# Side-chain replacements in a minibinder for a DUF5615 protein

Target, a DUF5615 domain-containing protein from Phyllobacteriaceae (possibly one domain of it): MRYLVDECLGHSIVRNLREAGHDVKWVGESSGGIPDEMVLAWSVDENRILLTQDFDFGELIFGRGYHAIGVVIIQIADFSGSWEEIAAATMKRLADLQQGFAGHLTVFGRDRVKSRSLPAL

Starting design, a 92-residue minibinder: NKLKEEVEKMSEEEIRKSIEGYELYKTYKEILDEFERLFKEGKLPANKAQAMLLELKKAGKKAALKYGIKAFYIYAKLSRKLRKKVHAYELQ

The two are predicted to dock like this:
């Protein structure tokens, strides 16, 4: 998969995705501090699924009409343990769900998954 | 990005004066103080630390909404040390 990871997610998820063979860009490596609109534009320009904690991306897409390849909102607060334990748990959910990411806004926590089709272009 | 580059060239004094005018320094300081307290007490779980990264991001977006996009970049530069501390905590 091709991913763009938002700055609100940490090193551990980026490393685990790269070790699994994914093509990953991380906003945190690029100094961070990039507006959400530009993060979405970057994900579309490079054909990447966006990974984030931030529900505001839903408003950009459904309320303000921005485009996305696919967006995944990870509810990190539902998880517990070390940084590595949280990353491993999220990696398992990502692997199980990843075929459904394109064309969707997907929200998952530890026990629940919701998915919504993105608006037509 | 010319505006982001312009902000990166600003002195620390210029940034502090501008940030105080936007009232955003107080929000940053609240997040910083909470991080430092929880970290010192050994009470900062990984999920809370990641929630604080989201809080910093939301504060920057609030700055942009209230004061314009230049304030977003000023806030991002002001808060950079704390974001790096949170990421460094992860790598421990």
């Amino acid at each position: 998969m091709r991913y763009l990871v938002d700055e609100c997610l940490g090193h551990s998820i980026v490393r685990n995705l790269r070790e699994a063979g994914h093509d990953v860009k991380w906003v945190g490596e690029s100094s961070g501090g990039i507006p959400d609109e530009m993060v979405l534009a970057w994900s579309v320009d490079e054909n990447r699924i966006l990974l984030t904690q931030d529900f505001d991306f839903g408003e950009l897409i459904f309320g303000r009409g921005y485009h996305a390849i696919g967006v995944v909102i990870i509810q990190i607060a539902d998880f517990s343990g070390s940084w590595e334990e949280i990353a491993a748990a999220t990696m398992k959910r990502l692997a199980d769900l990843q075929q459904g990411f394109a064309g969707h806004l997907t929200v998952f926590g530890r026990d629940r998954v919701k998915s919504r089709s993105l608006p037509a272009l | 990005n010319k505006l982001k580059e312009e902000v990166e060239k600003m002195s620390e004094e210029e940034i502090r004066k501008s940030i105080e005018g936007y009232e955003l320094y107080k929000t940053y300081k609240e997040i910083l103080d909470e991080f430092e307290r929880l970290f010192k007490e050994g009470k900062l779980p990984a999920n809370k630390a990641q929630a604080m990264l989201l809080e910093l991001k939301k504060a920057g977006k609030k700055a942009a909404l209230k004061y314009g996009i230049k304030a977003f970049y000023i806030y991002a530069k002001l808060s950079r040390k704390l974001r790096k501390k949170v990421h460094a905590y992860e790598l421990q």

The site includes the target's acidic Asp6, Glu7, Asp36, Asp54 and Asp56, a loop from Ser31 to Pro35, and a largely nonpolar region around Ile76 and Trp83. The binder faces it mainly with helices 4 and 5. All structures and outcomes here are computed, and no affinity has been measured.

Each variant is built on and compared with the baseline, the best design so far. Replacements are always in the binder.

## Variant 1

What does Ala51Ser do in helix 4?

Result: It is expected to enhance affinity and becomes the baseline. Alanine only grazes target Gln53; serine grazes target Ala77 too. Nearby, binder Asn47 gains a hydrogen bond to the Ala77 backbone and packs against target Phe79, so the benefit may be indirect.

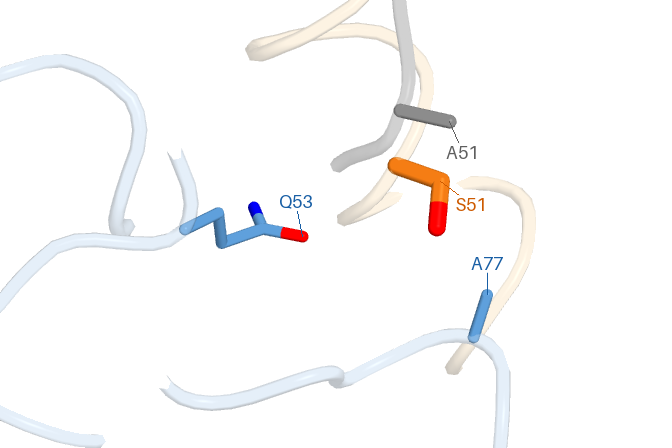
Ala51Ser beside target Gln53 and Ala77, with the old side chain gray, the new one orange and target residues blue. In every panel, a dashed line is a polar contact in that particular model; a bond that most other predictions lack is treated as absent in the text.

## Variant 2

How does Leu65Arg/Phe72Tyr, in helices 4 and 5, compare?

Result: The pair is expected to enhance affinity, and both replacements are kept. Position 65 makes no lasting target contact with either side chain. Tyr72 preserves phenylalanine's packing on target Gly33, Ile34 and Pro35 while adding hydrogen bonds to target Glu7 and the Ile34 backbone. The hydroxyl is a plausible cause, though it is not tested alone.

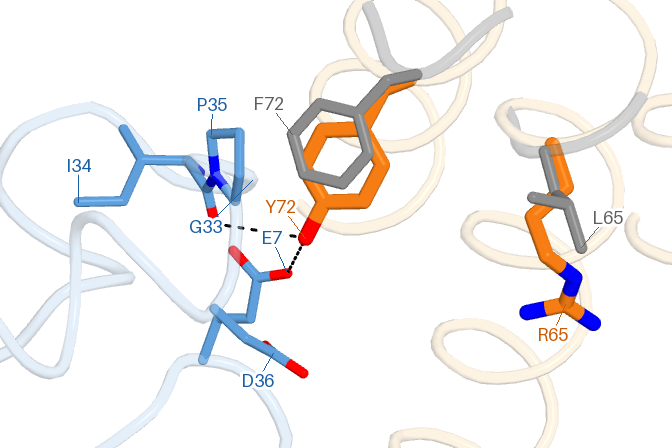
Leu65Arg/Phe72Tyr with target Glu7 and Gly33 to Asp36.

## Variant 3

What follows from Asn47Leu/Ala76Arg, in helices 4 and 5?

Result: Affinity is expected to be greatly reduced. Leu47 packs on target Ile76 and Ile86, but lacks the amide with which asparagine bonds to the target backbone at Ala77 and Phe79. Binder Arg76 still touches target Gly33 and adds a salt bridge to target Glu7, while binder Tyr72 and Tyr75 lose their hydrogen bonds to it. Either replacement could be responsible.

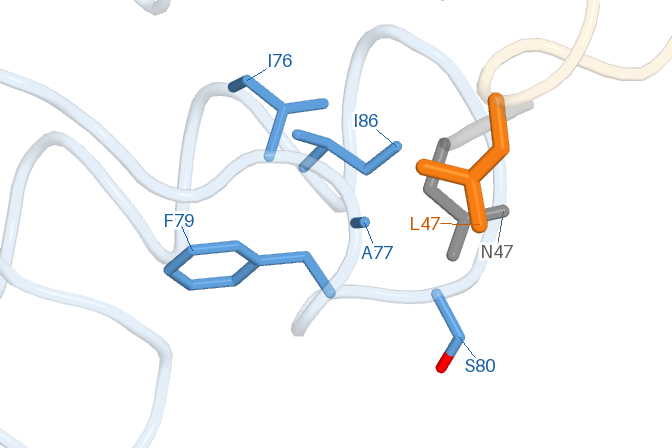
Asn47Leu with target Ile76, Ala77, Phe79 and Ile86.

## Variant 4

How does helix 4 fare with Gln50Phe/Ser51Trp?

Result: This variant is expected to reduce affinity sharply. Phe50 retains glutamine's contacts and also reaches target Leu9, Gly10 and Ile13, while Trp51 makes no stable contact. Binder Asn47 loses its hydrogen bonds to the target backbone, suggesting that the added bulk displaces it.

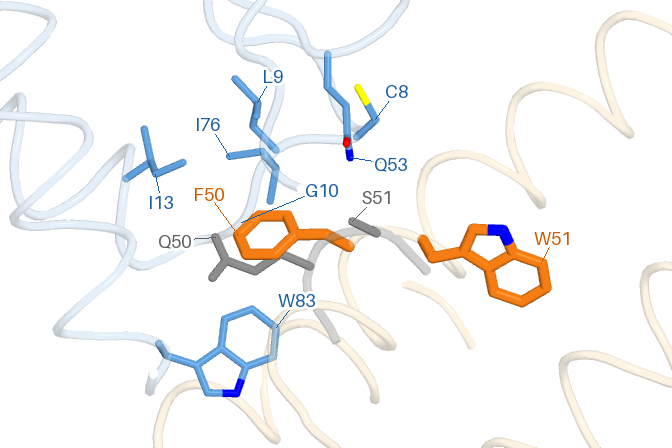
Gln50Phe/Ser51Trp with target Leu9, Gly10, Ile13, Gln53, Ile76 and Trp83.

## Variant 5

What is the effect of Ala46Val/Glu90Leu, in helices 4 and 5?

Result: The pair is expected to reduce affinity substantially. Val46 adds target Ile86 to alanine's contact with target Trp83. Leu90 cannot reproduce glutamate's hydrogen bond to target Ser12 or salt bridge to target Arg15, and the binder shifts position. Losing these polar links may matter, although valine could also contribute.

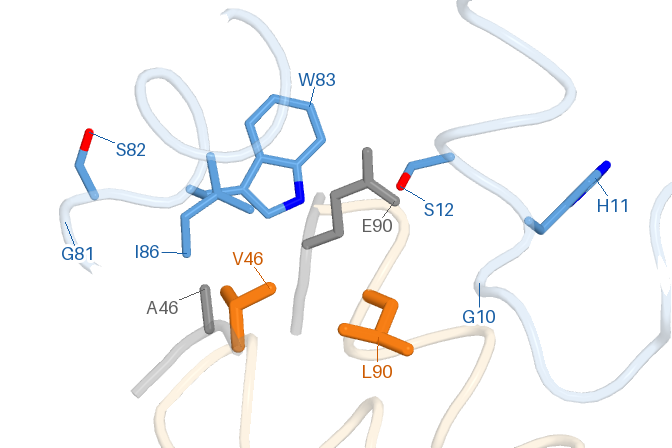
Ala46Val/Glu90Leu with target Gly10, Ser12, Trp83 and Ile86.

## Variant 6

What does Tyr72Asn do in helix 5?

Result: It is expected to reduce affinity greatly. Asparagine hydrogen-bonds to the backbone of target Gly33, but gives up tyrosine's packing along Gly33 to Pro35 and its bonds to target Glu7 and Ile34. Phenylalanine also covers this loop, so a broad ring probably suits it better than a small amide.

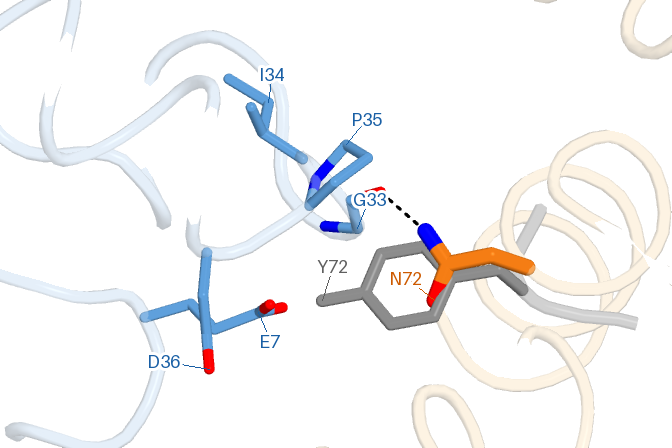
Tyr72Asn with target Glu7 and Gly33 to Asp36.

## Variant 7

How does His87Asn, in helix 5, compare?

Result: Expected affinity is much reduced. Histidine packs against target His11, whereas asparagine merely brushes it and target Trp26. Binder Glu90 also loses its salt bridge to target Arg15. The flat imidazole ring may provide a fit that the amide cannot.

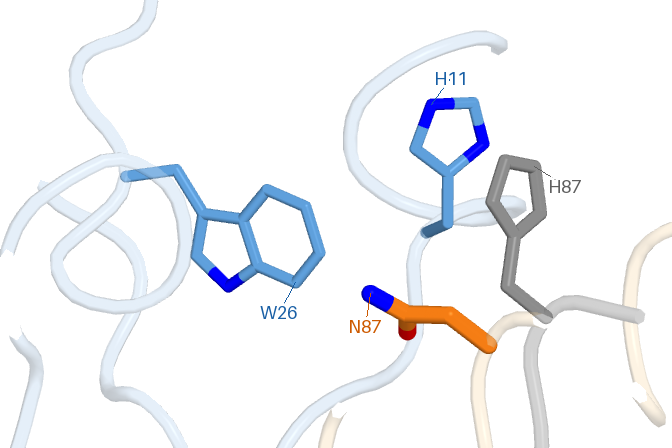
His87Asn with target His11 and Trp26.

## Variant 8

What happens to helix 4 with Ser51Asp/Leu53Lys/Lys57Gly?

Result: Together they are expected to reduce affinity severely, and the binder cannot be placed reliably. In the baseline, Ser51 is peripheral, Leu53 packs on target Cys8, and Lys57 forms salt bridges with target Asp6, Asp36 and Asp54. Glycine removes that charge and tends to destabilize helices, but the individual effects cannot be separated.

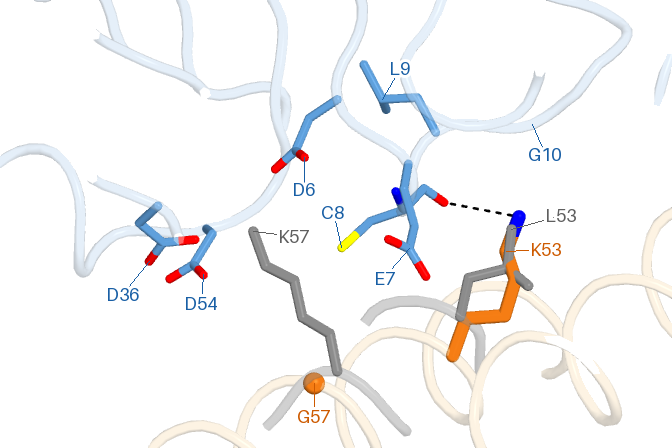
Leu53Lys/Lys57Gly with target Asp6, Cys8, Asp36 and Asp54.

## Variant 9

What comes of Ala46Lys/Arg83Lys, in helices 4 and 5?

Result: The combination is expected to reduce affinity markedly. Lys46 touches target Trp83, as alanine does. Binder Lys83 forms a salt bridge with target Glu7 but lacks arginine's hydrogen bond to that residue's backbone and its packing on target Trp26. Arginine's flat guanidinium group may matter beyond its charge, though Lys46 confounds the comparison.

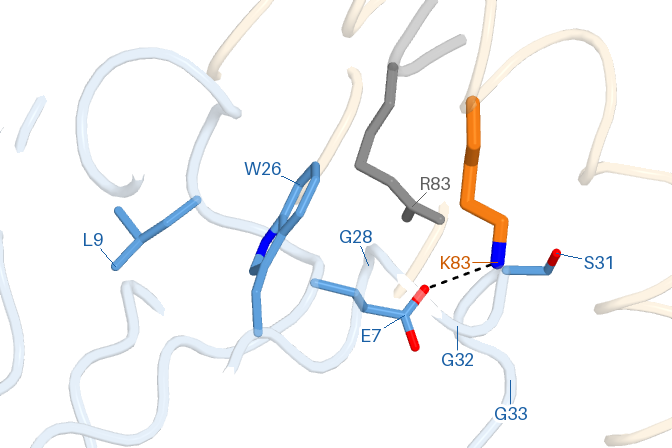
Arg83Lys with target Glu7, Trp26 and Gly28.

## Variant 10

How does Lys4Leu/Ala46Pro/Ile69Lys, in helices 1, 4 and 5, fare?

Result: This set is expected to enhance affinity and becomes the baseline. Leu4 packs on target Gly32, which lysine only skims. Pro46 adds target Ser82 to the Trp83 contact, and Lys69 loses isoleucine's glancing touch on target Pro35. Closer packing may explain the gain, but no single replacement can be credited. Binder Tyr72 loses its hydrogen bond to target Glu7, so that bond appears dispensable.

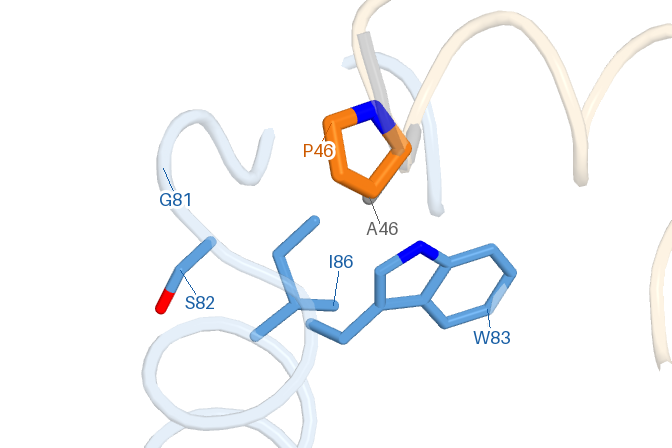
Ala46Pro with target Gly81, Ser82, Trp83 and Ile86.

## Variant 11

What does Pro46Arg/His87Arg do in helices 4 and 5?

Result: Affinity is expected to be strongly reduced. Arg46 keeps target Trp83, trades target Ser82 for Ile86, and hydrogen-bonds to target Ser12. Arg87 packs on target His11, as histidine does. Both put flexible chains in place of rings, which may be costly; the contacts alone offer little explanation.

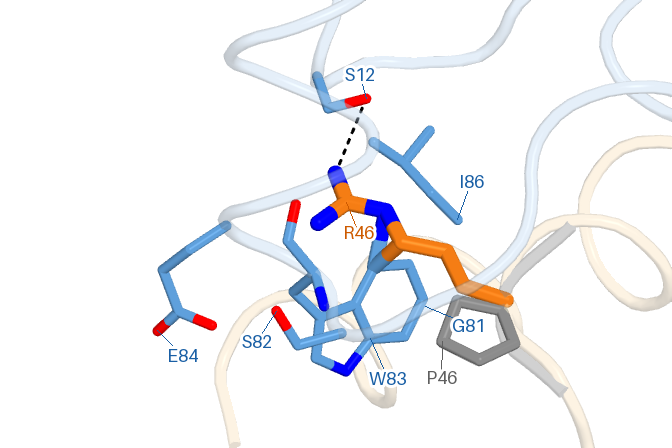
Pro46Arg with target Ser12, Ser82, Trp83 and Ile86.

## Variant 12

What is the effect of Pro46Val alone?

Result: It is expected to reduce affinity greatly. Valine packs on target Trp83 and Ile86 rather than Ser82 and Trp83, and binder Val86 loses contact with Trp83. Nonpolar character seems insufficient here; proline's constrained backbone may help position helix 4.

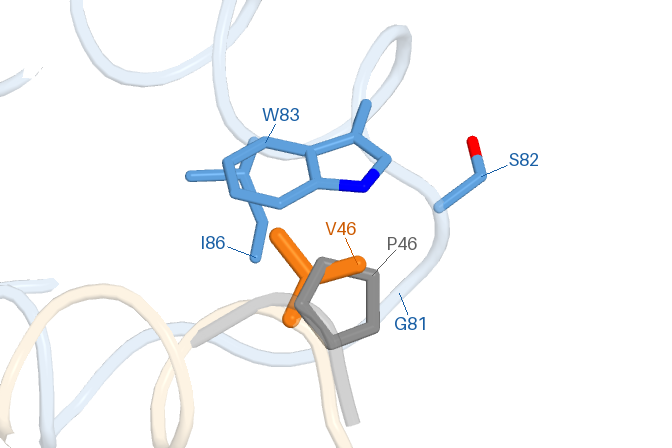
Pro46Val with target Ser82, Trp83 and Ile86.

## Variant 13

How does Lys61Arg/Arg80Ala/Arg83Glu, in helices 4 and 5, compare?

Result: These replacements are expected to reduce affinity steeply. Arg61 preserves lysine's salt bridges to target Asp36, Asp54 and Asp56. Ala80 loses the hydrogen bond to the target's Ser31 backbone. Binder Glu83 loses arginine's bonds to the target backbone at Glu7 and Gly28 and its packing on Trp26, and brings negative charge near Glu7. The helix 5 changes are the likelier causes.

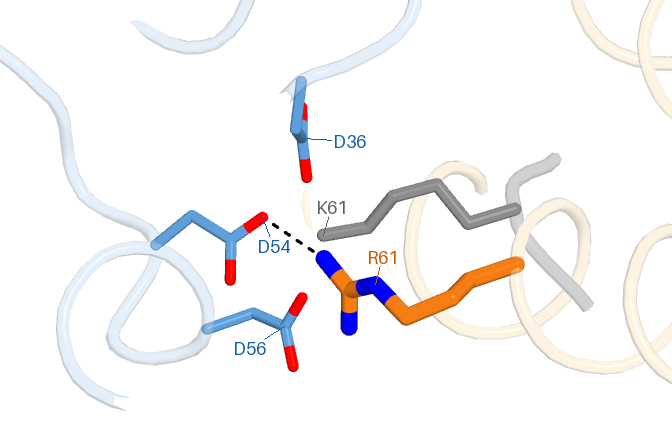
Lys61Arg with target Asp36, Asp54 and Asp56.

## Variant 14

What follows from Asn47Leu/Leu53Pro/Leu54Ala in helix 4?

Result: Expected affinity is drastically reduced, and no dependable binding arrangement emerges. The replacements remove Asn47's hydrogen-bonding amide, the leucine that packs on target Cys8, and the leucine that packs on target Gln53 and Asp54. Proline in mid-helix may also distort the fold. Any of these could contribute.

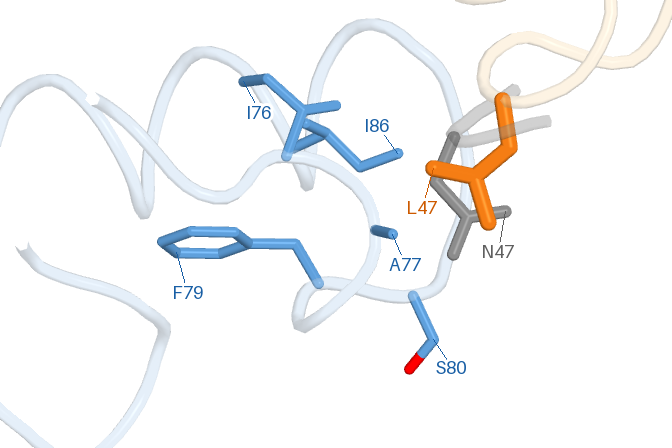
Asn47Leu with target Ile76, Ala77, Phe79 and Ile86.

## Variant 15

What does Tyr89Lys do in helix 5?

Result: This replacement is expected to reduce affinity substantially. Tyrosine packs against target Trp83, while lysine finds no persistent partner. An aromatic ring probably covers the indole better than a mobile, charged chain.

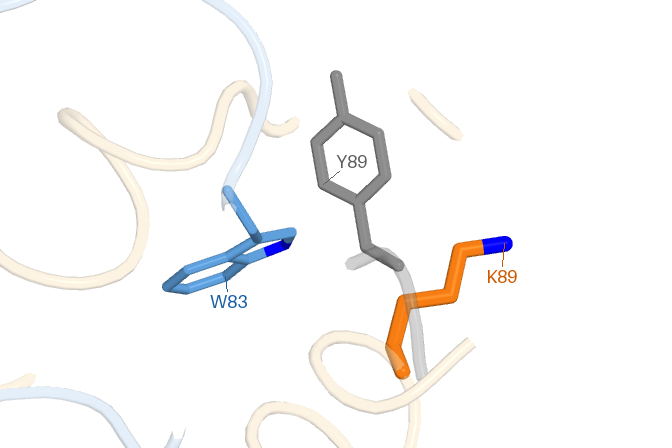
Tyr89Lys with target Trp83.

## Variant 16

How does Pro46Lys fare alone?

Result: It is expected to reduce affinity sharply. Lysine touches target Ser82 and Trp83 just as proline does, so these contacts do not explain the difference. As with valine and arginine, the loss of proline's rigidity is a possible reason.

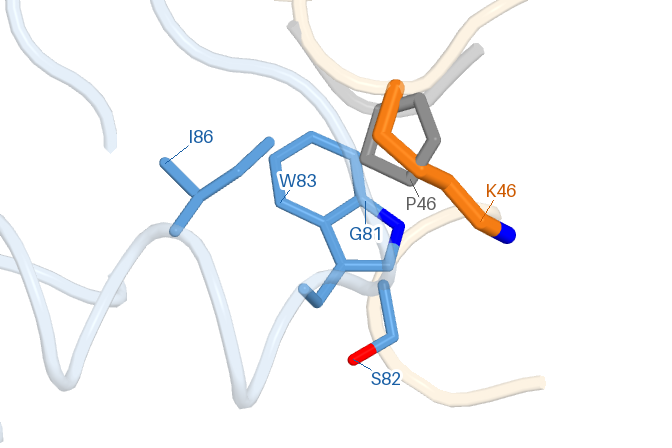
Pro46Lys with target Ser82, Trp83 and Ile86.

## Variant 17

What is the effect of Lys57Glu in helix 4?

Result: Affinity is expected to be greatly reduced. Lysine's salt bridges to target Asp6, Asp36 and Asp54 give way to a negative charge close to those same residues. Lost attraction and added repulsion are the likely causes, consistent with the outcome of the variant containing Gly57.

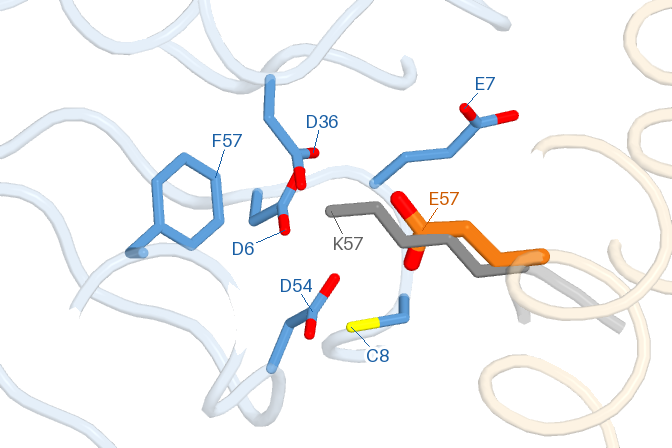
Lys57Glu with target Asp6, Glu7, Cys8, Asp36 and Asp54.

## Variant 18

How does Tyr75Phe, in helix 5, compare?

Result: It is expected to reduce affinity strongly. Tyrosine hydrogen-bonds to target Glu7 and packs against it, whereas phenylalanine holds no contact. Only the hydroxyl differs, suggesting that it secures the ring against this carboxylate.

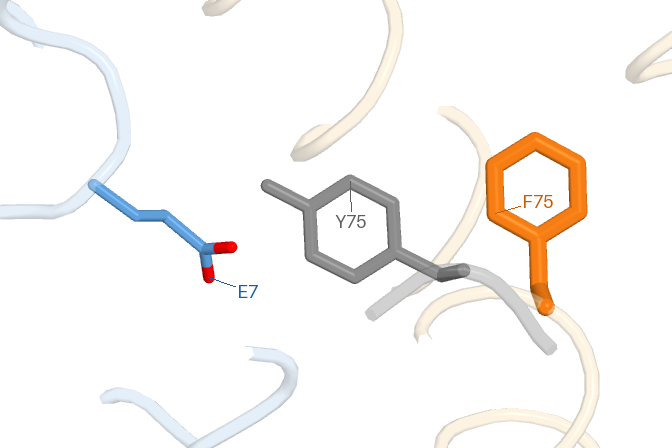
Tyr75Phe with target Glu7.

## What the predictions favor

The best design is variant 10, which carries Lys4Leu/Ala46Pro/Ala51Ser/Leu65Arg/Ile69Lys/Phe72Tyr. Its interface is confidently modelled, and it is expected to have greatly enhanced affinity relative to the start.

Final sequence: NKLLEEVEKMSEEEIRKSIEGYELYKTYKEILDEFERLFKEGKLPPNKAQSMLLELKKAGKKAARKYGKKAYYIYAKLSRKLRKKVHAYELQ

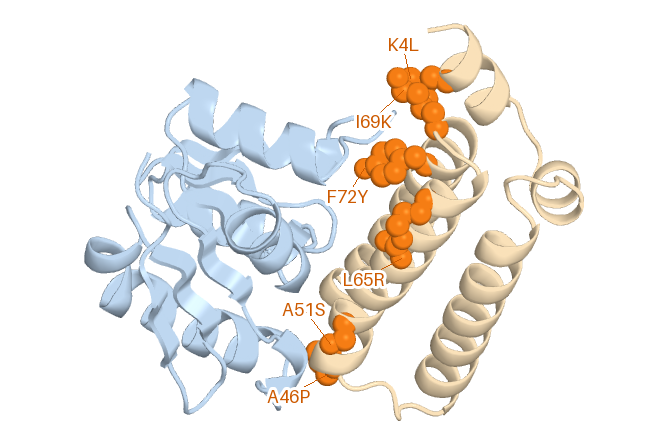
The final complex, with the target pale blue, the binder pale orange and side chains that differ from the start as orange spheres.

The predictions favor positive charge at binder position 57, facing the target's aspartate cluster, which binder Lys61 also engages. They favor rings at several binder positions: Tyr72 over the target's Gly33 to Pro35 loop, His87 against target His11, and Pro46 and Tyr89 against target Trp83. Binder Tyr75 appears to need its hydroxyl for target Glu7.

Combined replacements give less certain support for keeping binder Asn47, Arg80 and Arg83 as hydrogen-bond partners for the target backbone, Glu90 opposite target Ser12 and Arg15, and leucines at binder positions 53 and 54.

The predictions disfavor negative charge near the target's acidic residues, added bulk at binder positions 50 and 51 together, and proline or glycine in the middle of helix 4, though only the charge reversal at 57 is tested alone. A new contact is no guarantee of higher predicted affinity, especially when an existing hydrogen bond or ring contact is lost along the way.